This site asks a binder to cover a greasy helical surface without ignoring the polar groups around it. The target is the N-terminal domain of the type II secretion system protein GspE from a Desulfobacterales bacterium, and the binder is a 66-residue minibinder. Every structure and every effect on binding described here is a computational prediction; none has been measured at the bench.

Target sequence: MLTNRFGQYLISHGLVDEEAVYEALNTQIGQNIPIGKIALNERMLNVKQVFAVLNAQIDSKKLFGEIAVDLGFLTRSEVDNLLHIQQDCVVPVGKILVSMGKLDETVMKNMLRQFNKNQ

Starting binder sequence: SIDVAELYRRLRDIASRINYLLEGAAARQNPGYYPPGFEPDYSDATLAEARRLLAEARRVFRLLEQ

Predicted starting complex, target first:
């Protein structure tokens, strides 16, 4: 099952319920930027290369990055960089909960700080 | 006449839509990224849609080559 450690931390402290976290995670997914789009924006792949990867992907069910490496378009280090950029573009669940009115921003920031110390 | 910029915009949009249909890479790298029960669907319907979008992209590529 899909999990979010900070979301569960907030639930365990009685600050939000499971429905709010689930709704926030669903919102987060809708904001996801596909790795192929990031590769185009970063000019690491051109449009023709992206479609070569997608054509190969549909028959193999391998991940986009894996096929890009197999075809010689990207190195594994470059794929790792793209995945890092993708993660950096993700709006954290805590900020989404605040924007939804389910969690106070000051409380969210304090709880995040506490959560990060306890890792 | 052919608007090259519009054709490239369409190709980028098609690529994003196919990537979204086929790719669970974000979920693999971040297990909490998708809500419970939301996973990429590799059903016949999903693959048929991806193939339809690929065919549309091939038509756009042919226009760019003329």
């Amino acid at each position: 099952m899909l999990t979010n450690r900070f979301g569960q931390y907030l639930i365990s402290h009685g600050l939000v319920d499971e429905e709010a976290v689930y709704e926030a995670l669903n919102t987060q997914i809708g904001q996801n930027i596909p790795i192929g789009k990031i590769a185009l924006n970063e000019r690491m792949l051109n449009v023709k290369q992206v479609f070569a990867v997608l054509n190969a992907q549909i028959d193999s069910k391998k991940l986009f990055g894996e096929i890009a490496v197999d075809l010689g378009f990207l190195t594994r280090s470059e794929v790792d960089n793209l995945l890092h950029i993708q993660q950096d573009c993700v709006v954290p669940v805590g900020k989404i909960l605040v924007s939804m009115g389910k969690l106070d921003e000051t409380v969210m920031k304090n709880m995040l700080r506490q959560f990060n110390k306890n890792q | 006449s052919i608007d090259v910029a519009e054709l490239y915009r369409r190709l980028r949009d098609i690529a994003s839509r196919i990537n979204y249909l086929l790719e669970g890479a974000a979920a693999r790298q971040n297990p909490g990224y998708y809500p419970p029960g939301f996973e990429p669907d590799y059903s016949d319907a999903t693959l048929a849609e991806a193939r339809r979008l690929l065919a549309e992209a091939r038509r756009v590529f042919r226009l760019l080559e003329q």

The target's Val47, Phe51, Leu54 and Ile58 form a nonpolar strip, with Lys48, Asn55, Gln57 and Asp59 close by. A second patch, around Leu2, Tyr22, Asn26 and Ile29, lies where the binder's loop arrives. In the starting model, binder helix 1 lays Tyr8, Leu11, Ile14, Ala15, Ile18 and Leu22 along the strip. Helix 2 adds Ala50, Leu54, Ala57 and Phe61, while its Arg51 forms a salt bridge with target Asp59. The connecting loop brings Tyr34 and Pro35 to the second patch. Each step below changes the parent sequence, meaning the best design so far.

## Step 1: Phe38His + Ala57Pro

Phe38 sits in the binder's loop and has no steady target contact. Ala57, in helix 2, rests against target Phe51. The double mutation swaps an aromatic ring for a more polar one and puts a proline inside a helix.

The pair ranks far worse, so the parent sequence stays as it is. The model no longer places the binder reliably, which leaves no new contacts to interpret. Proline commonly disrupts helices, a likely contributor, but the two mutations are not separated.

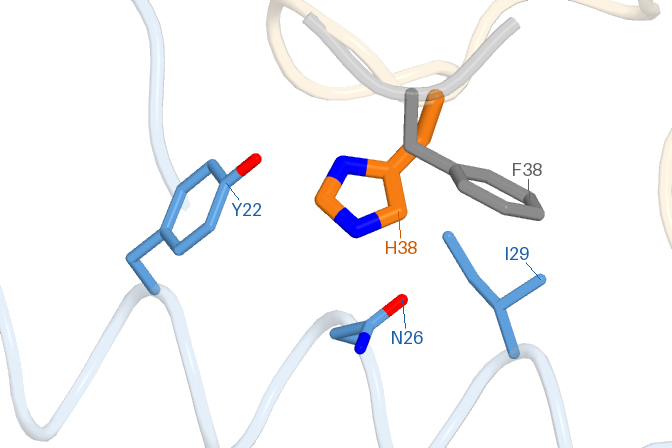
Close-up of Phe38His near target Tyr22, Asn26 and Ile29, with the old side chain in gray, the new one in orange and the target's residues in blue. In every panel, a dashed line is a polar contact in that particular model; a bond that most other predictions lack is treated as absent in the text.

## Step 2: Leu22Glu

Leu22 lies toward the end of helix 1 and touches target Gln57 and Ile58. The mutation replaces a nonpolar side chain with a negatively charged one.

This ranks far worse and is not kept. The predicted complex loses its dependable arrangement. The probable reason is that a charge is poorly suited to a position facing Ile58.

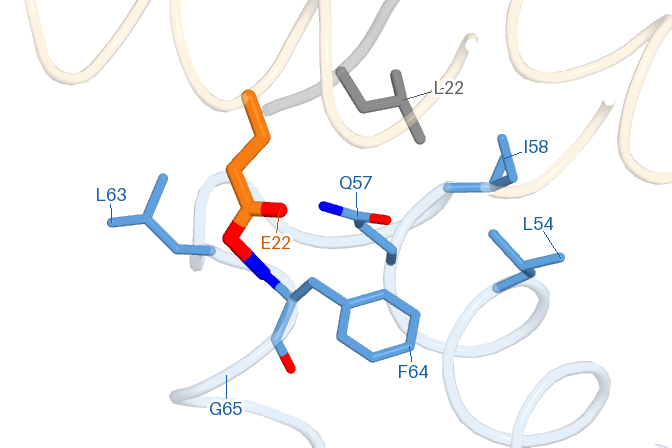
Close-up of Leu22Glu beside target Leu54, Gln57, Ile58 and Phe64.

## Step 3: Ala15Met

Ala15 is a small residue in the middle of helix 1, against target Phe51. Methionine is also nonpolar but much longer.

The mutation is predicted to be harmful, and the parent sequence is retained. Met15 does reach more of the target, touching Val50, Phe51 and Leu54, and binder Arg58 gains contact with Phe51. Yet binder Leu11 and Ile14 both lose their contacts with Phe51. The extra bulk may be displacing neighbors that already served this surface.

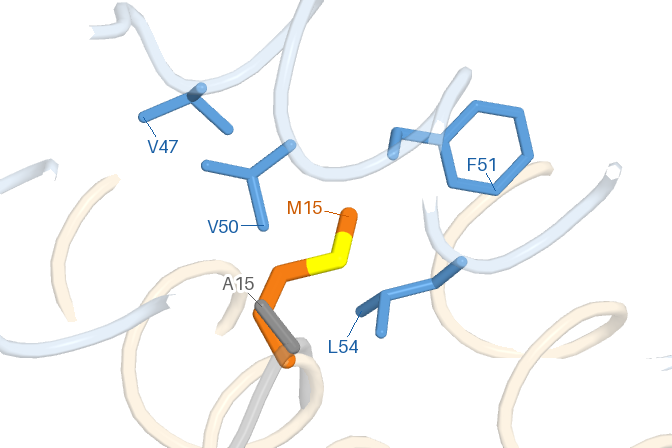
Close-up of Ala15Met against target Val47, Val50, Phe51 and Leu54.

## Step 4: Leu22Gln + Phe61Asp

Leu22 again starts from its contacts with target Gln57 and Ile58. Phe61, near the end of helix 2, covers Val47, Lys48 and Phe51. One mutation makes helix 1 more polar; the other trades a large aromatic ring for a short, charged side chain.

Together they rank far worse, and neither is carried forward. No trustworthy placement of the binder remains. Removing nonpolar surface from both helices plausibly explains this, though the pair cannot show how much each mutation costs.

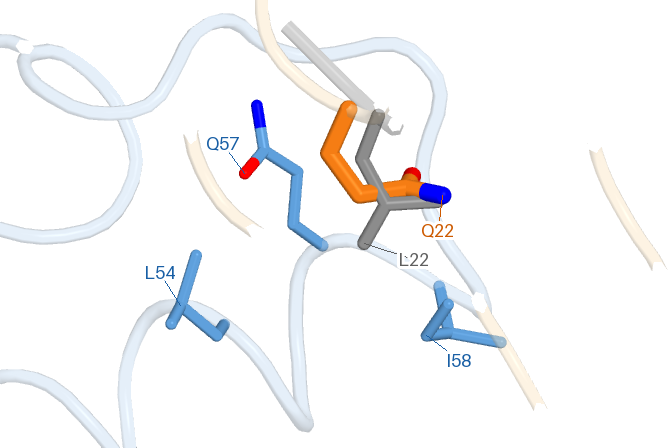
Close-up of Leu22Gln beside target Leu54, Gln57 and Ile58.

## Step 5: Ile18Lys

Ile18, in helix 1, meets target Leu54. Lysine puts a positive charge at the end of a long, flexible chain in its place.

The parent sequence survives this step too, because the mutation is predicted to be severely harmful. The model offers no reliable complex from which to read contacts. A charged group facing Leu54 is the likely problem.

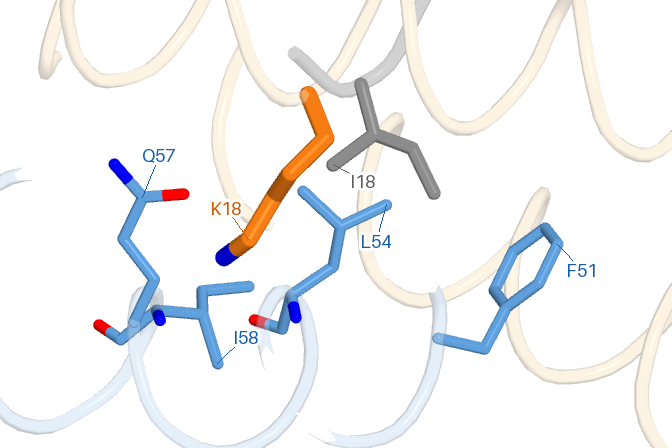
Close-up of Ile18Lys near target Phe51, Leu54 and Ile58, with the variant laid onto the earlier design's pose.

## Step 6: Arg12Glu + Tyr33Trp

Arg12, in helix 1, lies along target Leu40 and hydrogen-bonds to Asn41. Tyr33, in the loop, hydrogen-bonds to target Asn32. The first mutation reverses a charge; the second exchanges one aromatic residue for a larger one.

The pair is predicted to be harmless, ranking about level with the parent sequence, which is left unchanged. Glu12 still touches Leu40 but no longer bonds to Asn41, while Trp33 turns to Thr3 and Leu25. New nonpolar contact may offset the lost hydrogen bonds, although the separate effects remain unknown.

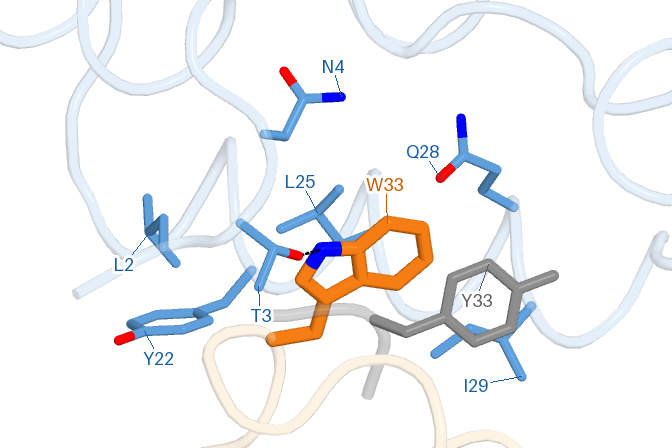
Close-up of Tyr33Trp near target Thr3, Tyr22, Leu25 and Ile29, with the old binder laid onto the new pose.

## Step 7: Ile18Val

The helix 1 position facing target Leu54 is changed again, this time from isoleucine to the slightly smaller valine. The surface stays nonpolar.

This mutation ranks better and joins the parent sequence. Val18 keeps the contact with Leu54, and binder Tyr20 now also touches target Gly30. Valine evidently suits the modelled site, but one added contact nearby is thin evidence for why it surpasses isoleucine.

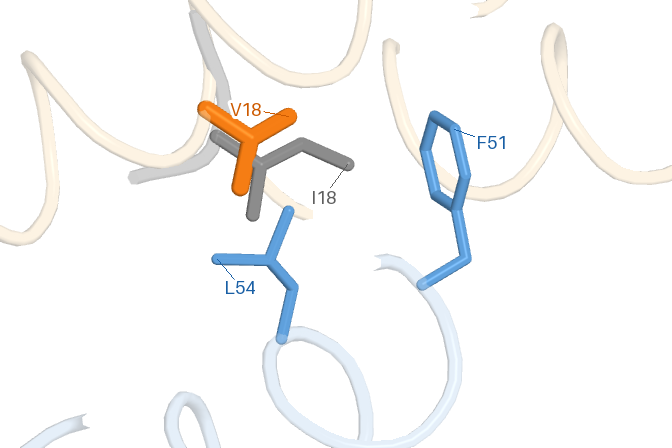
Close-up of Ile18Val against target Phe51 and Leu54.

## Step 8: Gly32Ser

Gly32 is in the binder's loop, where it only grazes target Thr3. Serine adds a small polar side chain.

The mutation is predicted to be helpful, so Ser32 is carried forward alongside Val18. Ser32 itself makes no steady contact with the target. Elsewhere in the loop, Pro40 comes to rest on target Lys61 and Tyr42 hydrogen-bonds to Gln57. Serine is usually less flexible than glycine, which might steady the loop, but the contacts do not establish this.

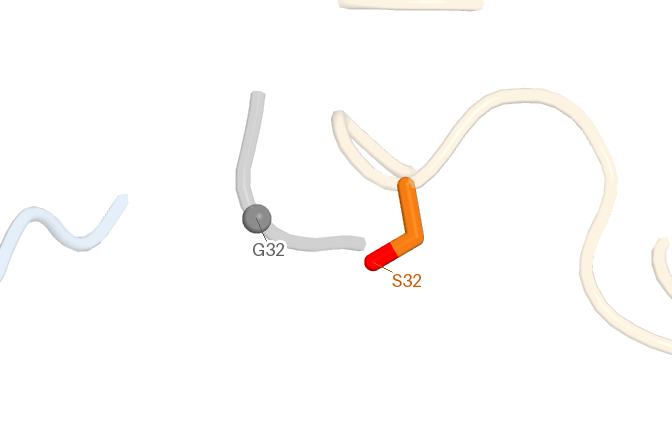
Close-up of Gly32Ser with the old binder laid onto the new pose; no target residue is close enough to be drawn.

## Step 9: Asn19Met + Ala25Ile

Asn19, in helix 1, touches target Pro34 and Leu54. Ala25, further along the helix, has no steady target contact. Both mutations introduce larger nonpolar side chains.

The combination ranks about the same, and the parent sequence does not change. Met19 spreads over Pro34, Gly36, Lys37, Val50 and Leu54, whereas Ile25 still touches nothing steadily. The binder also shifts: Ser16 gains a hydrogen bond to Lys37, but Glu23 loses its hydrogen bonds to Gln86 and the backbone of Ile35. These gains and losses may balance.

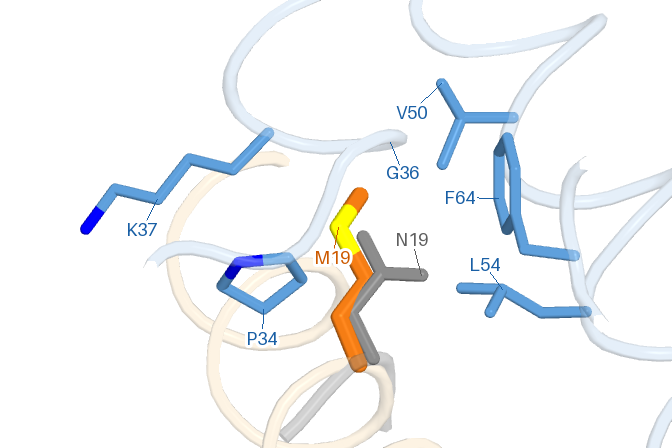
Close-up of Asn19Met over target Pro34, Lys37, Val50 and Leu54.

## Step 10: Asn19Met

Here the helix 1 mutation stands alone, starting from the same Asn19 contacts with target Pro34 and Leu54.

It is predicted to be harmless, with no real change in rank, and is not adopted. Met19 covers Pro34, Gly36, Lys37, Val50, Leu54 and Phe64, and Ser16 again bonds to Lys37. Meanwhile, binder Ala27 and Arg28 lose contact with Ile29. Broader nonpolar coverage at one end of the site may be paid for at the other.

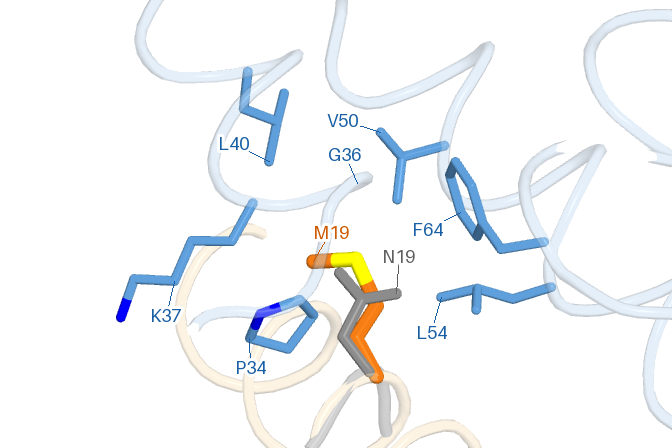
Close-up of Asn19Met over target Pro34, Lys37, Val50, Leu54 and Phe64.

## Step 11: Arg12Ser + Tyr34Leu

Arg12 still pairs its contact with target Leu40 with a hydrogen bond to Asn41. In the current parent sequence, loop residue Tyr34 touches Ile35, Leu63 and Leu83, and its side chain hydrogen-bonds to the backbone of Gly65. The mutations shorten the first side chain and remove the second one's aromatic ring and hydroxyl.

The pair ranks far worse and is set aside. Ser12 only skims Leu40 and Val47, Leu34 finds no steady partner, and the whole binder shifts. Leucine cannot replace tyrosine's hydrogen bond, a probable part of the loss, but the share due to Arg12Ser is unresolved.

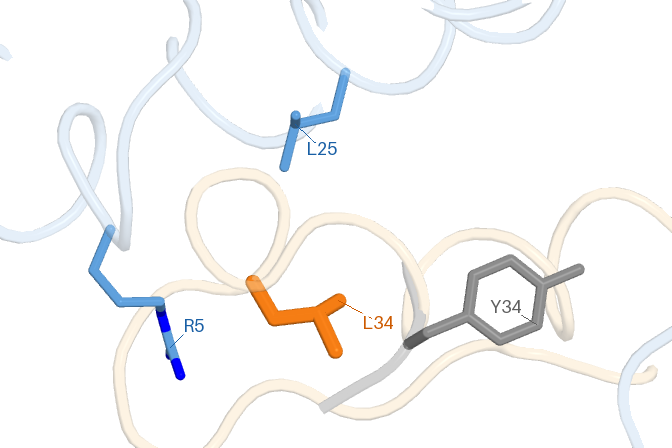
Close-up of Tyr34Leu near target Arg5 and Leu25, with the old binder laid onto the new pose.

## Step 12: Asp41Leu

Asp41 is a loop residue with no steady target contact. Leucine removes its negative charge and adds nonpolar bulk.

The result is level with the parent sequence, which is kept. Leu41 makes no steady contact either, in keeping with a mutation predicted to be harmless.

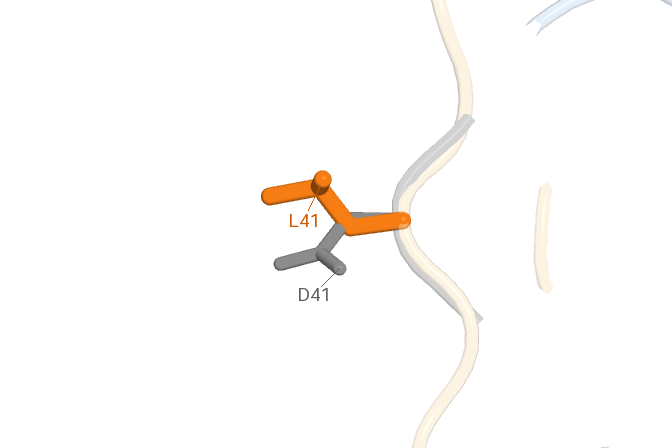
Close-up of Asp41Leu; no target residue is close enough to be drawn.

## Step 13: Asn19Met + Asp41Leu

Two mutations already seen separately are joined here. Asn19 touches target Pro34 and Leu54, and Asp41 has no steady partner.

Combined, they still rank about the same, and neither enters the parent sequence. Met19 repeats its wide reach from Pro34 to Phe64, and Leu41 remains without a contact. Glu23 loses its hydrogen bond to the backbone of Ile35, and Ala27 leaves Ile29. Again, local gains may be offset elsewhere.

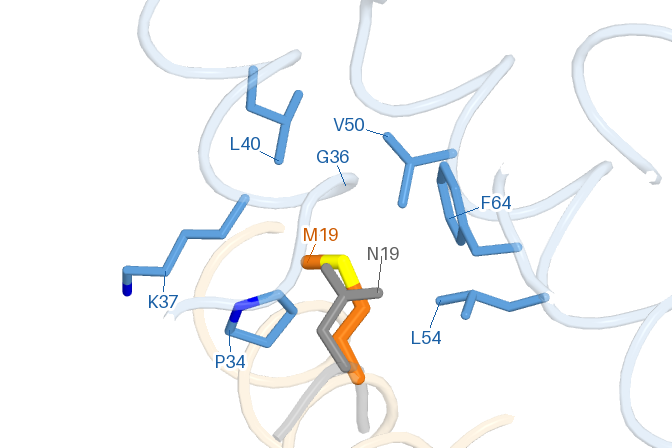
Close-up of Asn19Met over target Pro34, Lys37, Val50, Leu54 and Phe64.

## Step 14: Arg28Gln

Arg28, near the end of helix 1, hydrogen-bonds to target Asn26 and lies against Ile29. Glutamine is shorter and uncharged.

This mutation ranks worse, leaving the parent sequence in place. Gln28 keeps neither contact. Its shorter reach is a reasonable explanation.

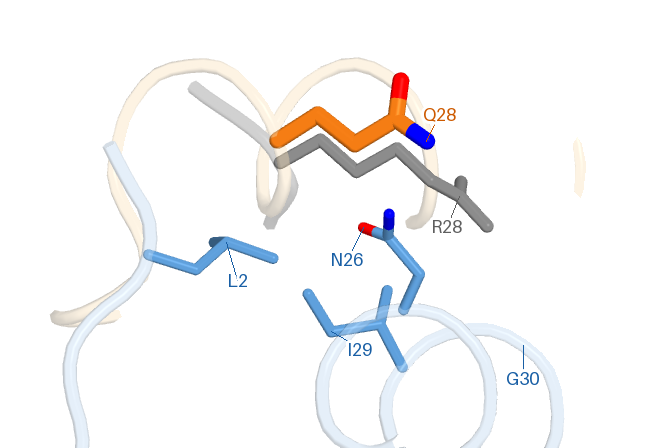
Close-up of Arg28Gln near target Leu2, Asn26, Ile29 and Gly30.

## Step 15: Tyr20Val + Ala57Leu

Tyr20, in helix 1, rests on target Pro34, while Ala57, in helix 2, meets Phe51. One mutation trims an aromatic side chain; the other enlarges a small one.

The pair is predicted to be strongly harmful and is discarded. Val20 and Leu57 retain those same contacts, so their own partners do not explain the result. However, binder Leu11, Ile14 and Ala15 all lose Phe51, while Arg58 gains it. Crowding by the larger Leu57 is possible, but the pair does not isolate it.

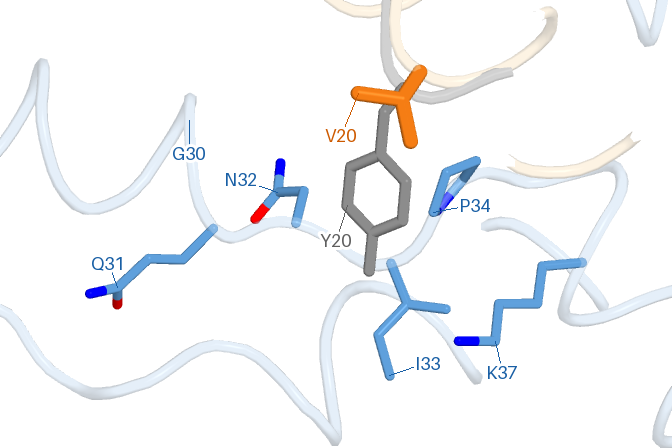
Close-up of Tyr20Val near target Gly30, Ile33, Pro34 and Lys37.

## Step 16: Ala15Ile

Ala15 returns, still against target Phe51. Isoleucine adds nonpolar bulk, but in a shorter, branched side chain than methionine's.

The ranking hardly moves, and alanine stays in the parent sequence. Ile15 reaches Val47, Val50, Phe51 and Leu54, but Leu11 and Ile14 give up Phe51. As with methionine, added contact at this position may come at its neighbors' expense.

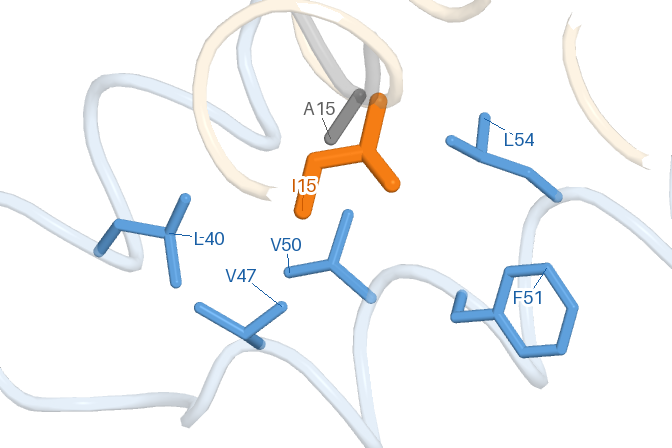
Close-up of Ala15Ile against target Val47, Val50, Phe51 and Leu54.

## Step 17: Val18Ala + Arg28Lys

Val18 touches target Leu54; Arg28 hydrogen-bonds to Asn26 and lies against Ile29. The mutations reduce nonpolar bulk at one position and keep the positive charge at the other.

Both are rejected, since together they rank worse. Ala18 still meets Leu54, but Lys28 has no steady contact. Positive charge alone therefore does not preserve arginine's modelled contacts, though the smaller residue at position 18 may also contribute.

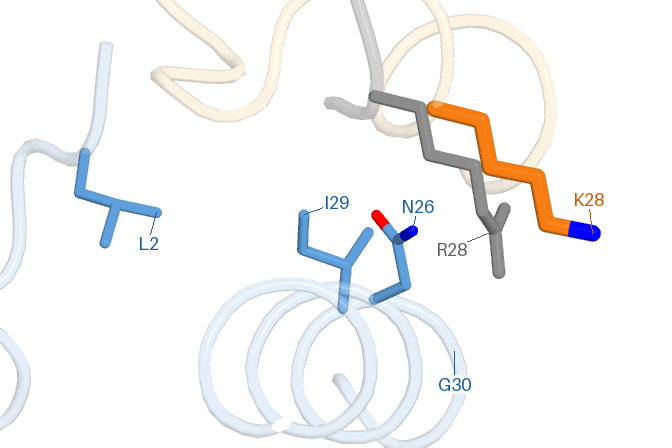
Close-up of Arg28Lys near target Leu2, Asn26, Ile29 and Gly30.

## Step 18: Asn19Met + Glu39Lys

Asn19 starts from target Pro34 and Leu54 once more. Glu39, in the loop, lies against target Lys61, and its mutation reverses the charge.

This pair ranks better, and both mutations enter the parent sequence. Met19 again extends across Pro34, Gly36, Lys37, Val50, Leu54 and Phe64, with Ser16 bonding to Lys37. Lys39 still touches Lys61, despite their like charges. Methionine alone ranks level, and Glu39Lys is never tested alone, so the contacts cannot settle where the benefit arises.

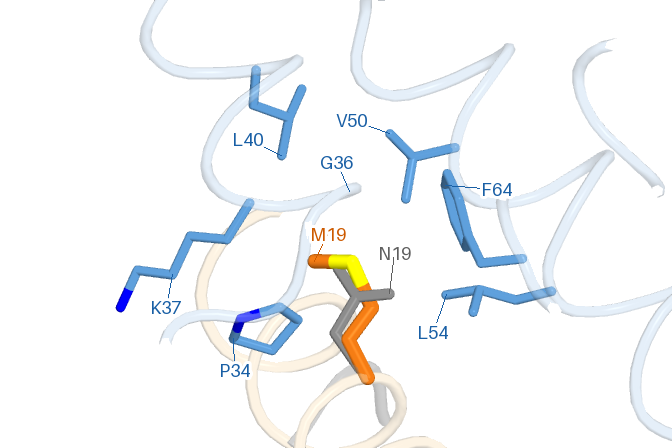
Close-up of Asn19Met over target Pro34, Lys37, Val50, Leu54 and Phe64.

## Step 19: Pro40Tyr

Pro40, in the loop, touches target Lys61 and Leu63. Tyrosine is larger and aromatic.

The mutation is predicted to be harmful, so proline remains. Tyr40 keeps Leu63 but loses Lys61. Tyr34 also loses its hydrogen bond to the backbone of Gly65, and Met19 leaves Phe64. The larger side chain may disturb a loop that already fits.

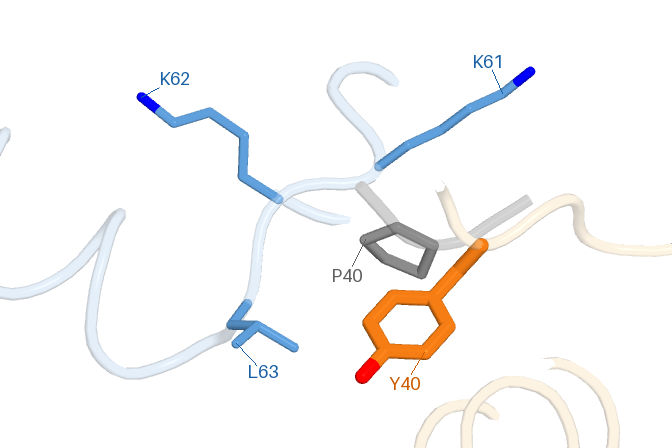
Close-up of Pro40Tyr near target Lys61, Lys62 and Leu63.

## The final design

The best design carries Ile18Val, Asn19Met, Gly32Ser and Glu39Lys, and ranks far better than the starting design.

Final binder sequence: SIDVAELYRRLRDIASRVMYLLEGAAARQNPSYYPPGFKPDYSDATLAEARRLLAEARRVFRLLEQ

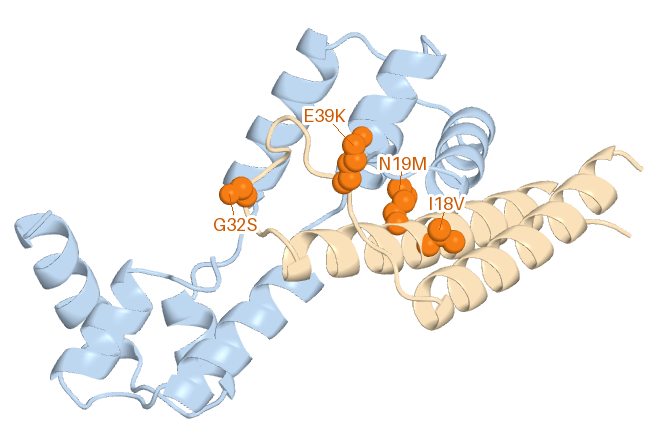
The whole final complex, with the target in pale blue, the binder in pale orange and the side chains that differ from the start shown as orange spheres.

## What this target wants from a binder

The predictions favor a nonpolar face on helix 1. Leu11, Ile14 and Ala15 meet target Phe51, position 18 meets Leu54, and Leu22 lies by Gln57. Position 18 favors valine over isoleucine and tolerates lysine very poorly; alanine is tested only in a losing pair. Leu22 should stay nonpolar, since glutamate alone is strongly harmful. At position 15, small alanine is the safe choice: isoleucine is neutral and methionine harmful, even though both touch more of the target.

Met19 offers broad coverage from Pro34 to Phe64, but is neutral alone and helpful only alongside Glu39Lys. That pair is worth keeping together until the two are separated.

Around the edge, Arg28 merits keeping for its reach to Ile29: glutamine ranks worse, as does lysine when paired with Val18Ala. In the loop, Pro40 is preferred to tyrosine, and Ser32 to glycine. Tyr34 combines aromatic surface with a hydrogen bond to Gly65, making it a sensible residue to retain, although its replacement is tested only together with Arg12Ser.

Helix 2 supplies Leu54, Ala57 and Phe61 against Phe51, plus Arg51's salt bridge with Asp59. Changes at Ala57 and Phe61 appear only in strongly harmful pairs, so caution there is prudent rather than proven. Above all, the predictions advise against placing charge on the nonpolar strip, or counting a new contact as a gain before checking what its neighbors lose.